# Side-chain swaps in an antibody against an archaeal thymidine kinase

The target is thymidine kinase from Archaea: MLVVIVGPMFAGKTTELIRRVERYVIAGRRAIVFKPSLDVRYDASKVAAHNGLKFDAFVIPPDKDGVEIIRKMGAEYDVVAVDEIQFFPVDLADALNQLANGRIVIAAGLNLDFRGEPFETTARAMAFADRVISLSAVCKLCGKPATRTQRLINGVPAPRHSPRILIGGNESYEARCRRHYVIPP

The starting antibody Fv, numbered sequentially along each chain: VH: QVQLVQSGAEVKKPGASVKVSCKASGYTFTQYALHWVRQAPGQGLEWMGYIVPKVDFSSYHQNFKDRVTMTRDTSISTAYMELSRLRSDDTAVYYCARNLFKGKGRAPLAIWGQGTTVTVSS VL: DIVMSQSPSSLSASVGDRVTITCKSSQSLVNPYNGKNRLAWYQQKPGKSPKLLIYWADTLESGVPDRFSGSGSGTDFTLTISSLQPEDFATYYCQQWYDYITFGQGTKLEIK

Co-folded model of the target and the binder:
Amino acid sequence: MLVVIVGPMFAGKTTELIRRVERYVIAGRRAIVFKPSLDVRYDASKVAAHNGLKFDAFVIPPDKDGVEIIRKMGAEYDVVAVDEIQFFPVDLADALNQLANGRIVIAAGLNLDFRGEPFETTARAMAFADRVISLSAVCKLCGKPATRTQRLINGVPAPRHSPRILIGGNESYEARCRRHYVIPP
Amino acid sequence: QVQLVQSGAEVKKPGASVKVSCKASGYTFTQYALHWVRQAPGQGLEWMGYIVPKVDFSSYHQNFKDRVTMTRDTSISTAYMELSRLRSDDTAVYYCARNLFKGKGRAPLAIWGQGTTVTVSS
Amino acid sequence: DIVMSQSPSSLSASVGDRVTITCKSSQSLVNPYNGKNRLAWYQQKPGKSPKLLIYWADTLESGVPDRFSGSGSGTDFTLTISSLQPEDFATYYCQQWYDYITFGQGTKLEIK
């Protein structure tokens, strides 16, 4: 069974993924959570300990070797979860689909980039999913349900031509509804 | 103190195998990938492959995949590179090197072993 | 493999000179998800292991003197030594980690 959790930044996708994994661990299932490594010197690799529950967590490269690690290790578990799937190559979606034939697979990721364009890996995983859970955040400007990730550079909406993902610059992100979401040319 | 200490120099005949060890200290061995890089006399650096010690996953450069095996023993924080069917052009210094980044398979190589000279001669 | 081409293959310079070494990749090294270039520079002295100088094309590794700097993006990268010191006699390598790992052929820097 493949469950895919999608939505903008700040929609609580990681919390929902962990909550679902914890329920299976309470039921006596063996679970593993994969997370993509950031391109930083001191990535925090943490076992997700919530409500006194522990399960294996593993930080892996978001590349073709990381997909193969998920296949190899995931085959040893009853429940396989992968967070931030938009960082992985599209082959991850095929690996998740294959693992789901004998396991419970839970994936979480951004469905849309800051320009409102689909992330290929997330879109393909959604097509394979037995269940898609679409979360929303709260619009920063009006408080209504938000389904878009607004990038701001120095407080101003980022132009469409900006890099798809931007970490460690003068960027900031907030959730917005369709009405308040802005993509300058 | 983070360091990688390699096994001593080896002299081999063509057709033999060599196994070089790399003992890590000063960090959690299973948190970083280890790479093997060689350098023939007067030549540049040639990447051979890497191992992710936590999962015993290895990935090899195409030029070595049929002859190299990379393994580890997590109980003694030691990685191994074994190269079989040695040829004279395998004469080189062999380095182990640790990723800069935790949990990554590919990264800059921040910590290097001292190198192990392997000489292949008839 | 991504081919890494360095130039020049060797050069001589005097103490105090500004030195530049270039590295070109056969494809872009920009990570599409964070905009960072997966390019590093190493120094290797005779009989010694390589030493990491710079990563992300322009980020100085801890303990490396600030006379070393990196620049460039995409396929074209430069290592600069702003005021050459006697201890900078070495061979310099660029390295990509965008698709596995490859090194440039090296640039030998000789002090006059």

All structures and binding calls here come from prediction rather than measurement.

## Mutant 1

Heavy-chain K54S/S59N with light-chain R38L produces far weaker predicted binding. In the parent sequence, heavy-chain K54 lies against target F58, heavy-chain S59 grazes target D65, and light-chain R38 forms a salt bridge with target D39. The mutant cannot be placed reliably on the target, and no single swap can take the blame.

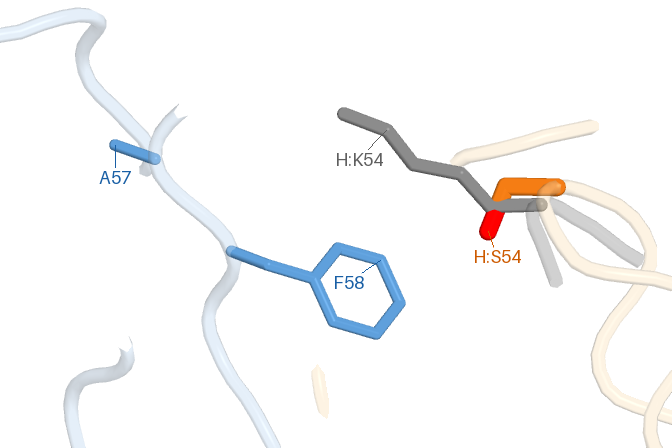
Heavy-chain K54S overlaid on the parent pose near target A57 and F58, with the old side chain gray, the new one orange and target residues blue. These views use one predicted model apiece and draw its polar contacts as dashes; the text goes by what most predictions agree on, which may be fewer bonds.

## Mutant 2

With heavy-chain D56Y/R106N, the antibody is expected to bind less tightly. Heavy-chain D56 has a backbone hydrogen bond with target K72, and heavy-chain R106 pairs with target D63. Neutral asparagine cannot keep that salt bridge, which may contribute, but the mutant's pose is uncertain and the bulky tyrosine could matter too.

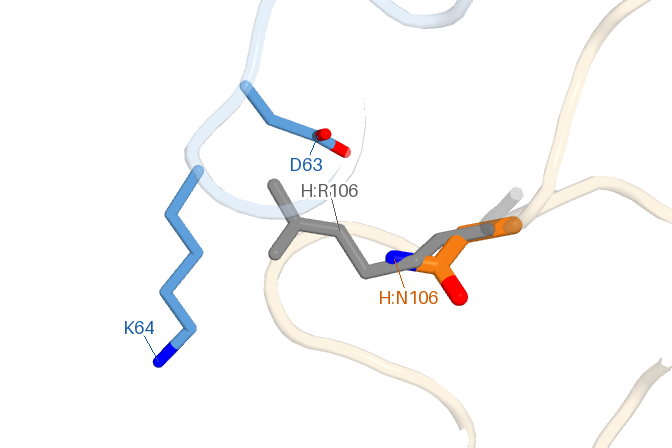
Heavy-chain R106N beside target D63 and K64.

## Mutant 3

Heavy-chain V55Q/L100Q against the parent sequence: the predicted advantage goes to the parent, by a wide margin. Heavy-chain V55 sits against I69 and M73 on a target helix, while heavy-chain L100 leans on target R41. No dependable pose emerges after the swaps. A polar amide plausibly suits the greasy helix patch poorly, although neither glutamine is tested alone.

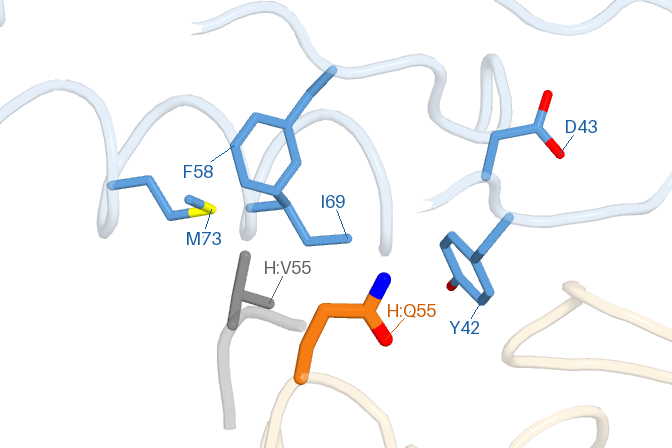
Heavy-chain V55Q with target F58, I69 and M73.

## Mutant 4

The antibody bearing heavy-chain Y50L is predicted to hold the target far less well than the parent sequence does. The tyrosine hydrogen-bonds to target D65, and with leucine the complex has no convincing arrangement. Leucine is shorter and lacks a hydroxyl, so the lost bond is a likely cause, perhaps along with the ring's support for its neighbours.

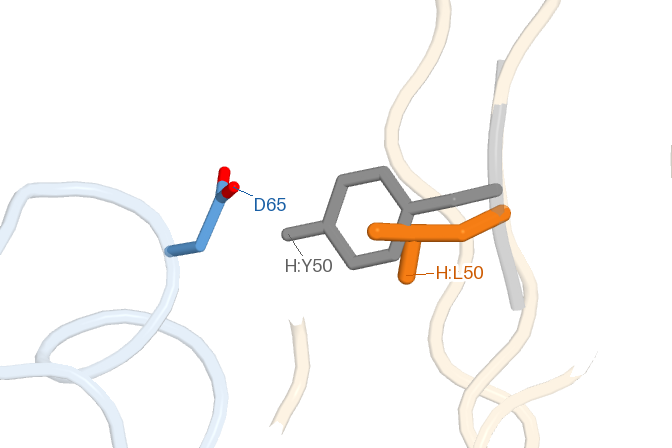
Heavy-chain Y50L near target D65.

## Mutant 5

What heavy-chain S59G produces is much weaker computed binding. The serine only brushes target D65, yet the glycine mutant has no trustworthy pose. The contacts do not explain so large an effect; one possibility is that glycine loosens the CDR-H2 backbone.

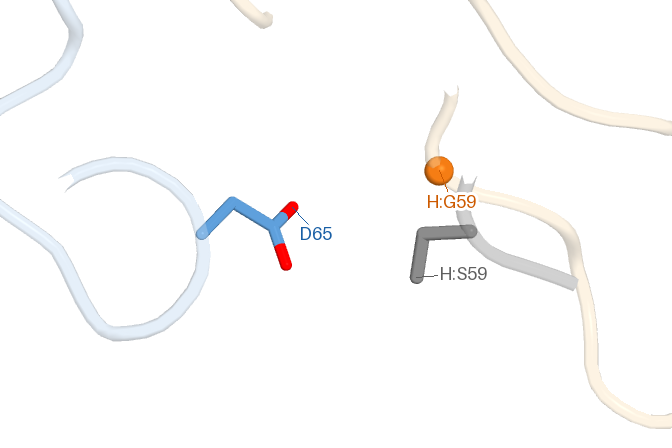
Heavy-chain S59G near target D65.

## Mutant 6

With heavy-chain K54I and light-chain V30A/Y100G, binding is expected to be far looser. In the parent sequence, heavy-chain K54 touches target F58, light-chain V30 has no persistent partner, and light-chain Y100 rests on target K64 and D65, hydrogen-bonding to the latter. Removing that whole tyrosine side chain is the obvious suspect, but with simultaneous swaps and an unresolved pose it remains a suspicion.

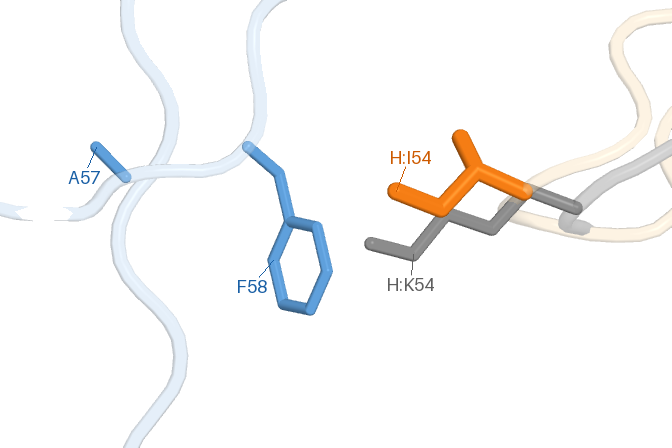
Heavy-chain K54I beside target A57 and F58.

## Mutant 7

Between heavy-chain F57R and the parent sequence, the prediction strongly favors the parent. The phenylalanine lies across target D65, E68 and I69, whereas the arginine mutant finds no reliable placement. The nearby acids might seem to invite a positive charge, but this stretch of helix apparently prefers a flat, nonpolar ring.

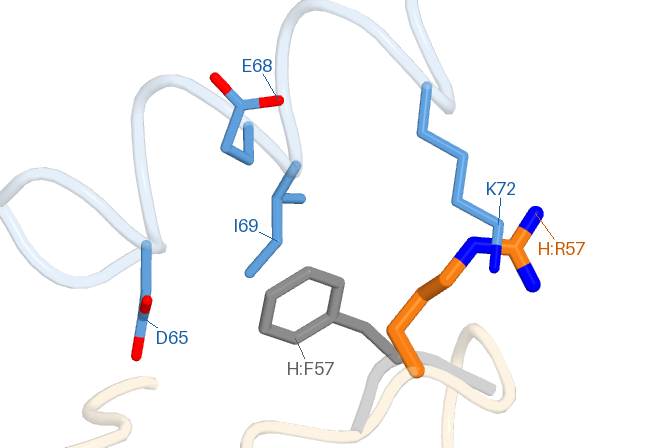
Heavy-chain F57R overlaid on the parent pose, with target D65, E68, I69 and K72.

## Mutant 8

The antibody bearing heavy-chain R106K is predicted to stick about as well as the parent sequence. Arginine forms a salt bridge with target D63, and lysine reaches both D63 and D65. Either cation seems to satisfy this acidic patch, with no evident gain from the added pairing. The parent sequence keeps arginine.

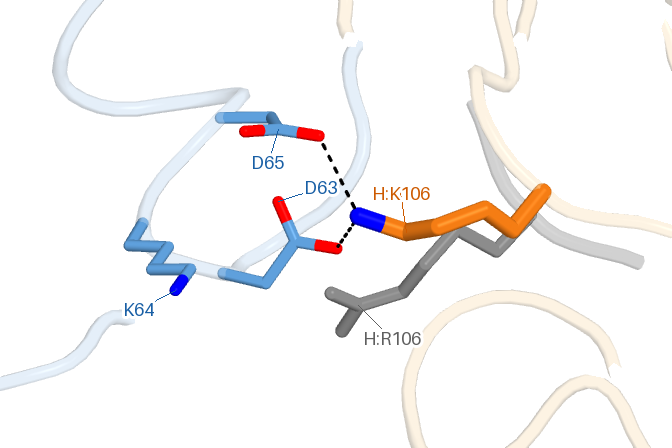
Heavy-chain R106K with target D63, K64 and D65.

## Mutant 9

Heavy-chain F57I yields far weaker modelled binding. The ring's contacts with target D65, E68 and I69 give way to an uncertain pose. Since isoleucine fails as arginine does, hydrophobicity alone looks insufficient, and the breadth and shape of the ring probably count.

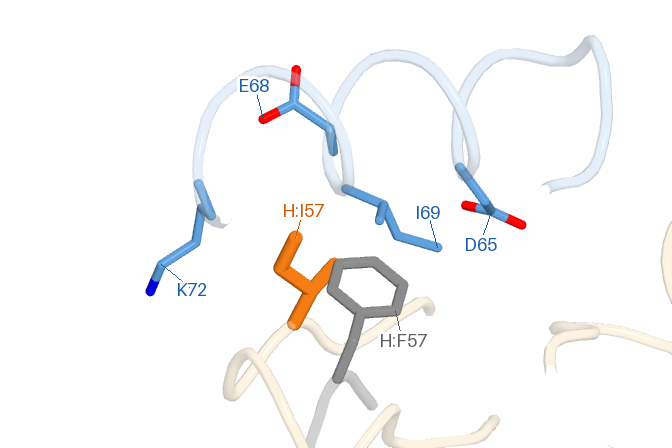
Heavy-chain F57I with target D65, E68, I69 and K72.

## Mutant 10

With heavy-chain V55L/D56Y and light-chain Y100E, the antibody is expected to bind much less tightly. The heavy-chain swaps alter residues that meet target I69, M73 and K72, while the light-chain swap replaces a hydrogen-bond partner of target D65 with another acid. Charge repulsion is a reasonable guess, as is crowding from the larger heavy-chain residues, but there is no credible pose to check either against.

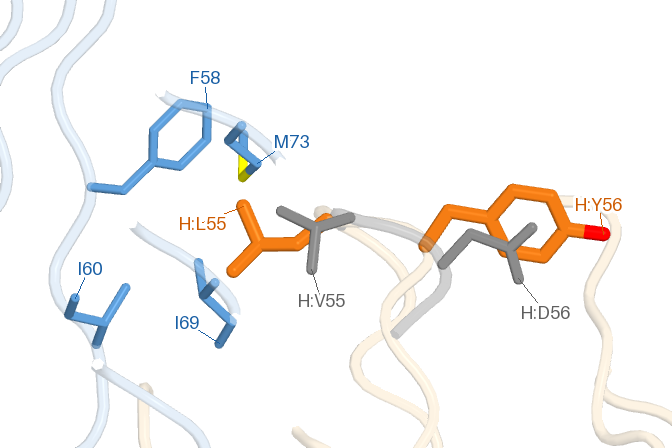
Heavy-chain V55L/D56Y with target F58, I60, I69 and M73.

## Mutant 11

Heavy-chain K104I against the parent sequence: the predicted advantage goes to the mutant. Lysine touches target S37 and pairs with target D39. Isoleucine instead settles among target F58, I60, P61 and I69, where a strand meets the helix. Covering that nonpolar surface apparently outweighs losing both the salt bridge and the contact between light-chain W56 and target V40. The swap joins the parent sequence.

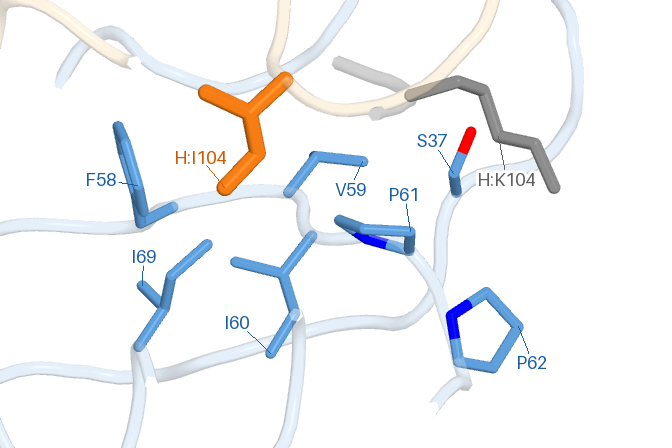
Heavy-chain K104I with target S37, F58, I60, P61 and I69.

## Mutant 12

The antibody bearing light-chain R38Y is computed to hold on about as well as the parent sequence. The salt bridge to target D39 disappears, and tyrosine finds no lasting partner. Elsewhere, light-chain K36 approaches the like-charged target R41, light-chain Y55 loses its hydrogen bond to that arginine, and heavy-chain K54 leaves target M73. A tie despite these changes suggests that the salt bridge is dispensable here. The swap is not kept.

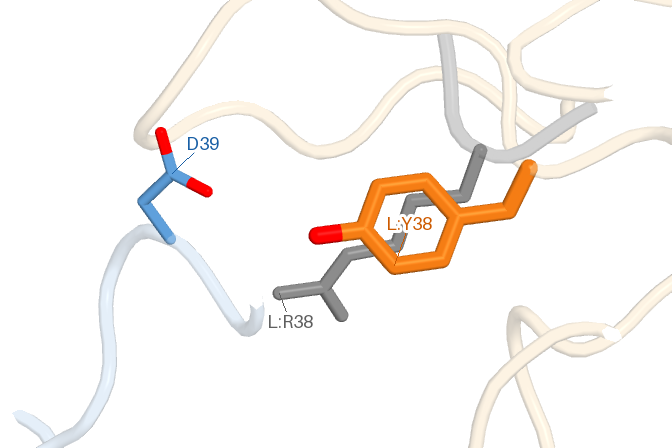
Light-chain R38Y near target D39.

## Mutant 13

What heavy-chain K54I/G103Y produces is tighter predicted binding. Heavy-chain I54 keeps the lysine's contact with target F58, though not with M73. Where glycine merely skims target V59, tyrosine lies against target S37 and P61, and heavy-chain I104 gives up its own contact with that proline. Aromatic rings stack well on proline, so tyrosine may supply the gain, though this pair of swaps cannot establish that. Both are carried forward.

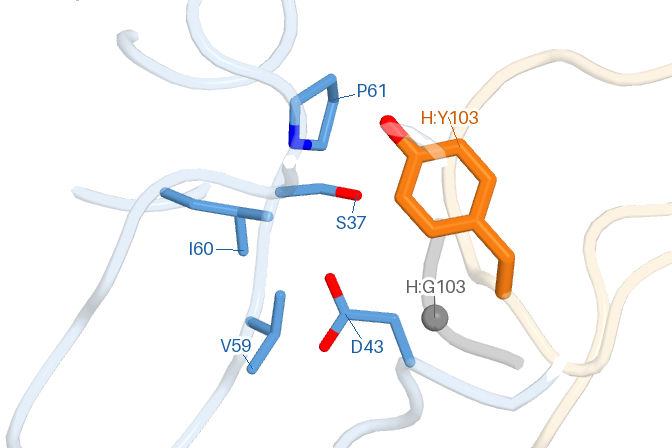
Heavy-chain G103Y with target S37, V59 and P61.

## Mutant 14

With heavy-chain I104Q and light-chain Y33I, far looser binding is expected. The glutamine abandons target I60 for S37. Light-chain Y33 touches target F87 and I165 and hydrogen-bonds to the F87 backbone, whereas isoleucine only rests against target L38 and F87.

The changes spread: heavy-chain Y103 loses target S37 and P61, and light-chain Y100 loses target K64. A new hydrogen bond from heavy-chain S59 to target D65, and contacts from heavy-chain F101 to target D39 and V40, evidently do not compensate. Either swap could be responsible.

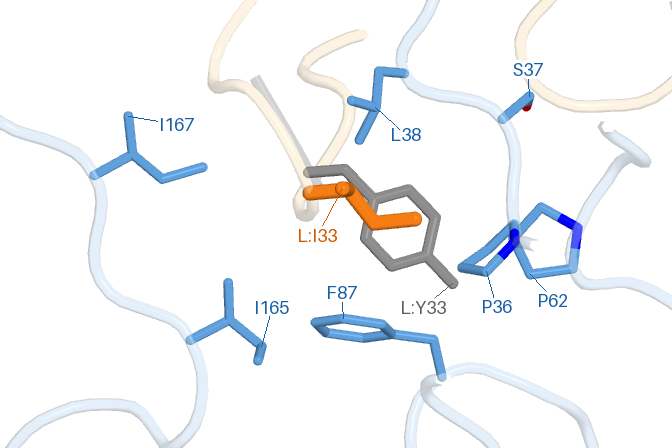
Light-chain Y33I with target L38, F87 and I165.

## Mutant 15

Setting heavy-chain F57K plus light-chain N31H against the parent sequence gives the parent a large predicted advantage. Light-chain N31 only grazes target L38 and D39, while heavy-chain F57 covers target D65, E68 and I69. The mutant cannot be positioned with confidence. Histidine may contribute, but the result matches the other replacements of that ring.

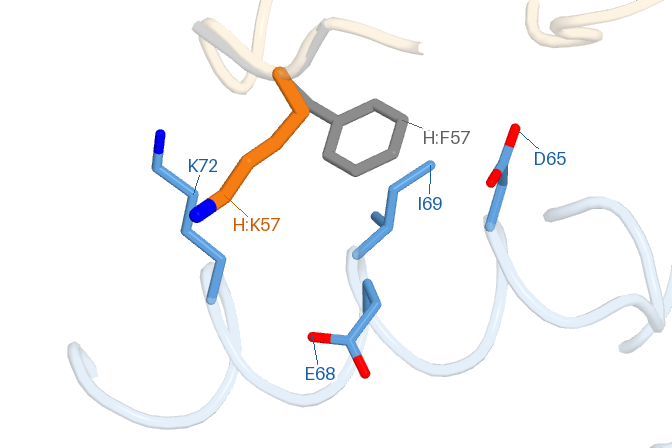
Heavy-chain F57K overlaid on the parent pose, with target D65, E68, I69 and K72.

## Mutant 16

The antibody bearing heavy-chain Y103G is predicted to stick less well than the parent sequence. Contact with target S37 and P61 shrinks to a glancing touch on target V59. Heavy-chain I104 picks up target P61 and I69, and heavy-chain S59 hydrogen-bonds to target D65, without making up the difference. Because heavy-chain I54 stays in place, this reversal isolates a contribution from the tyrosine, which is retained.

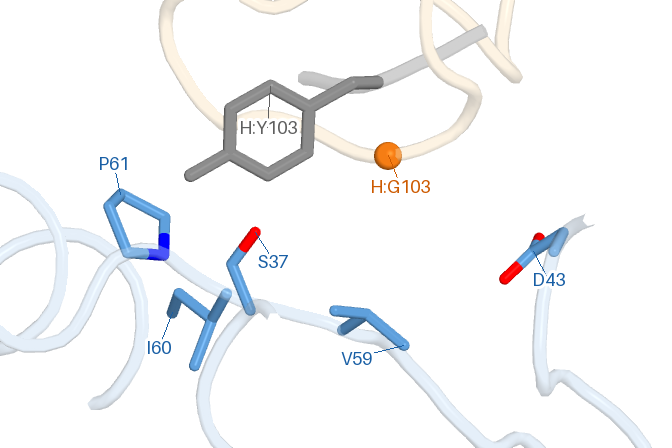
Heavy-chain Y103G with target S37, V59 and P61.

## Mutant 17

Heavy-chain L100K/K102P with light-chain V30A produces tighter modelled binding. Heavy-chain position 102 trades target A44 for Y42, and heavy-chain F101 and Y103 also close around that target ring, while heavy-chain I104 regains target I69. Target R41 loses its faint contact with heavy-chain position 100 and its hydrogen bond with light-chain Y55. Neither heavy-chain K100 nor light-chain position 30 touches the target consistently.

Proline may brace CDR-H3 in a shape that fits target Y42, but no swap is isolated here. All three are kept.

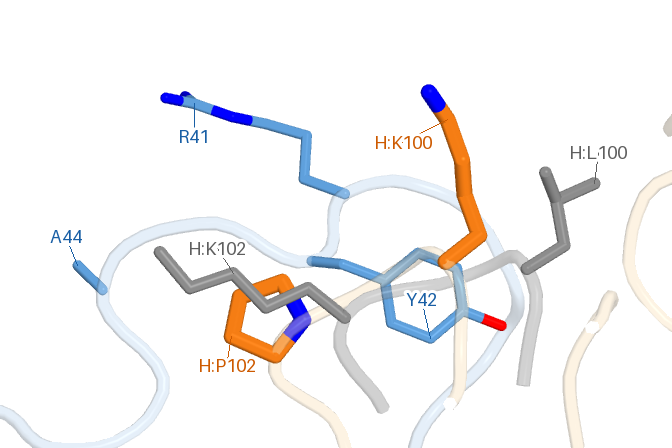
Heavy-chain L100K/K102P with target R41, Y42 and A44.

## The final design

Mutant 17 is the best overall, carrying heavy-chain K54I/L100K/K102P/G103Y/K104I and light-chain V30A. Its interface is modelled with confidence, and it is predicted to bind far better than the starting antibody.

Final sequence: VH: QVQLVQSGAEVKKPGASVKVSCKASGYTFTQYALHWVRQAPGQGLEWMGYIVPIVDFSSYHQNFKDRVTMTRDTSISTAYMELSRLRSDDTAVYYCARNKFPYIGRAPLAIWGQGTTVTVSS VL: DIVMSQSPSSLSASVGDRVTITCKSSQSLANPYNGKNRLAWYQQKPGKSPKLLIYWADTLESGVPDRFSGSGSGTDFTLTISSLQPEDFATYYCQQWYDYITFGQGTKLEIK

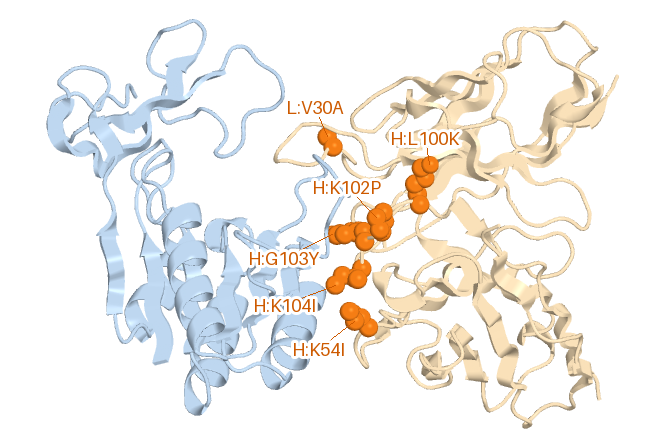
The whole final complex, with the target pale blue, the antibody pale orange and side chains that differ from the start as orange spheres.

## What this target wants from a binder

Along the target helix from K64 to M73, the predictions favor aromatic and nonpolar side chains. Single swaps support phenylalanine at heavy-chain 57 and a tyrosine at heavy-chain 50 that hydrogen-bonds to target D65. Light-chain Y100 and heavy-chain V55 also look worth keeping, though that evidence comes from combined swaps. Beside target D63, either arginine or lysine serves at heavy-chain 106.

The clearest predicted gains lie in CDR-H3: an aliphatic side chain at heavy-chain 104 for target I60 and I69, and tyrosine at heavy-chain 103 for target S37 and P61. Proline at heavy-chain 102, against target Y42, is favored as part of a group. Light-chain Y33 covers target L38, F87 and I165, and its polar neighbours engage target D39, although the salt bridge from light-chain R38 appears optional.

The predictions argue against replacing the rings that face the helix, even with a greasy or oppositely charged residue, and against glycine at heavy-chain 59 or 103. More tentatively, they disfavor glutamine at heavy-chain 55 or 104, where the target offers nonpolar surface.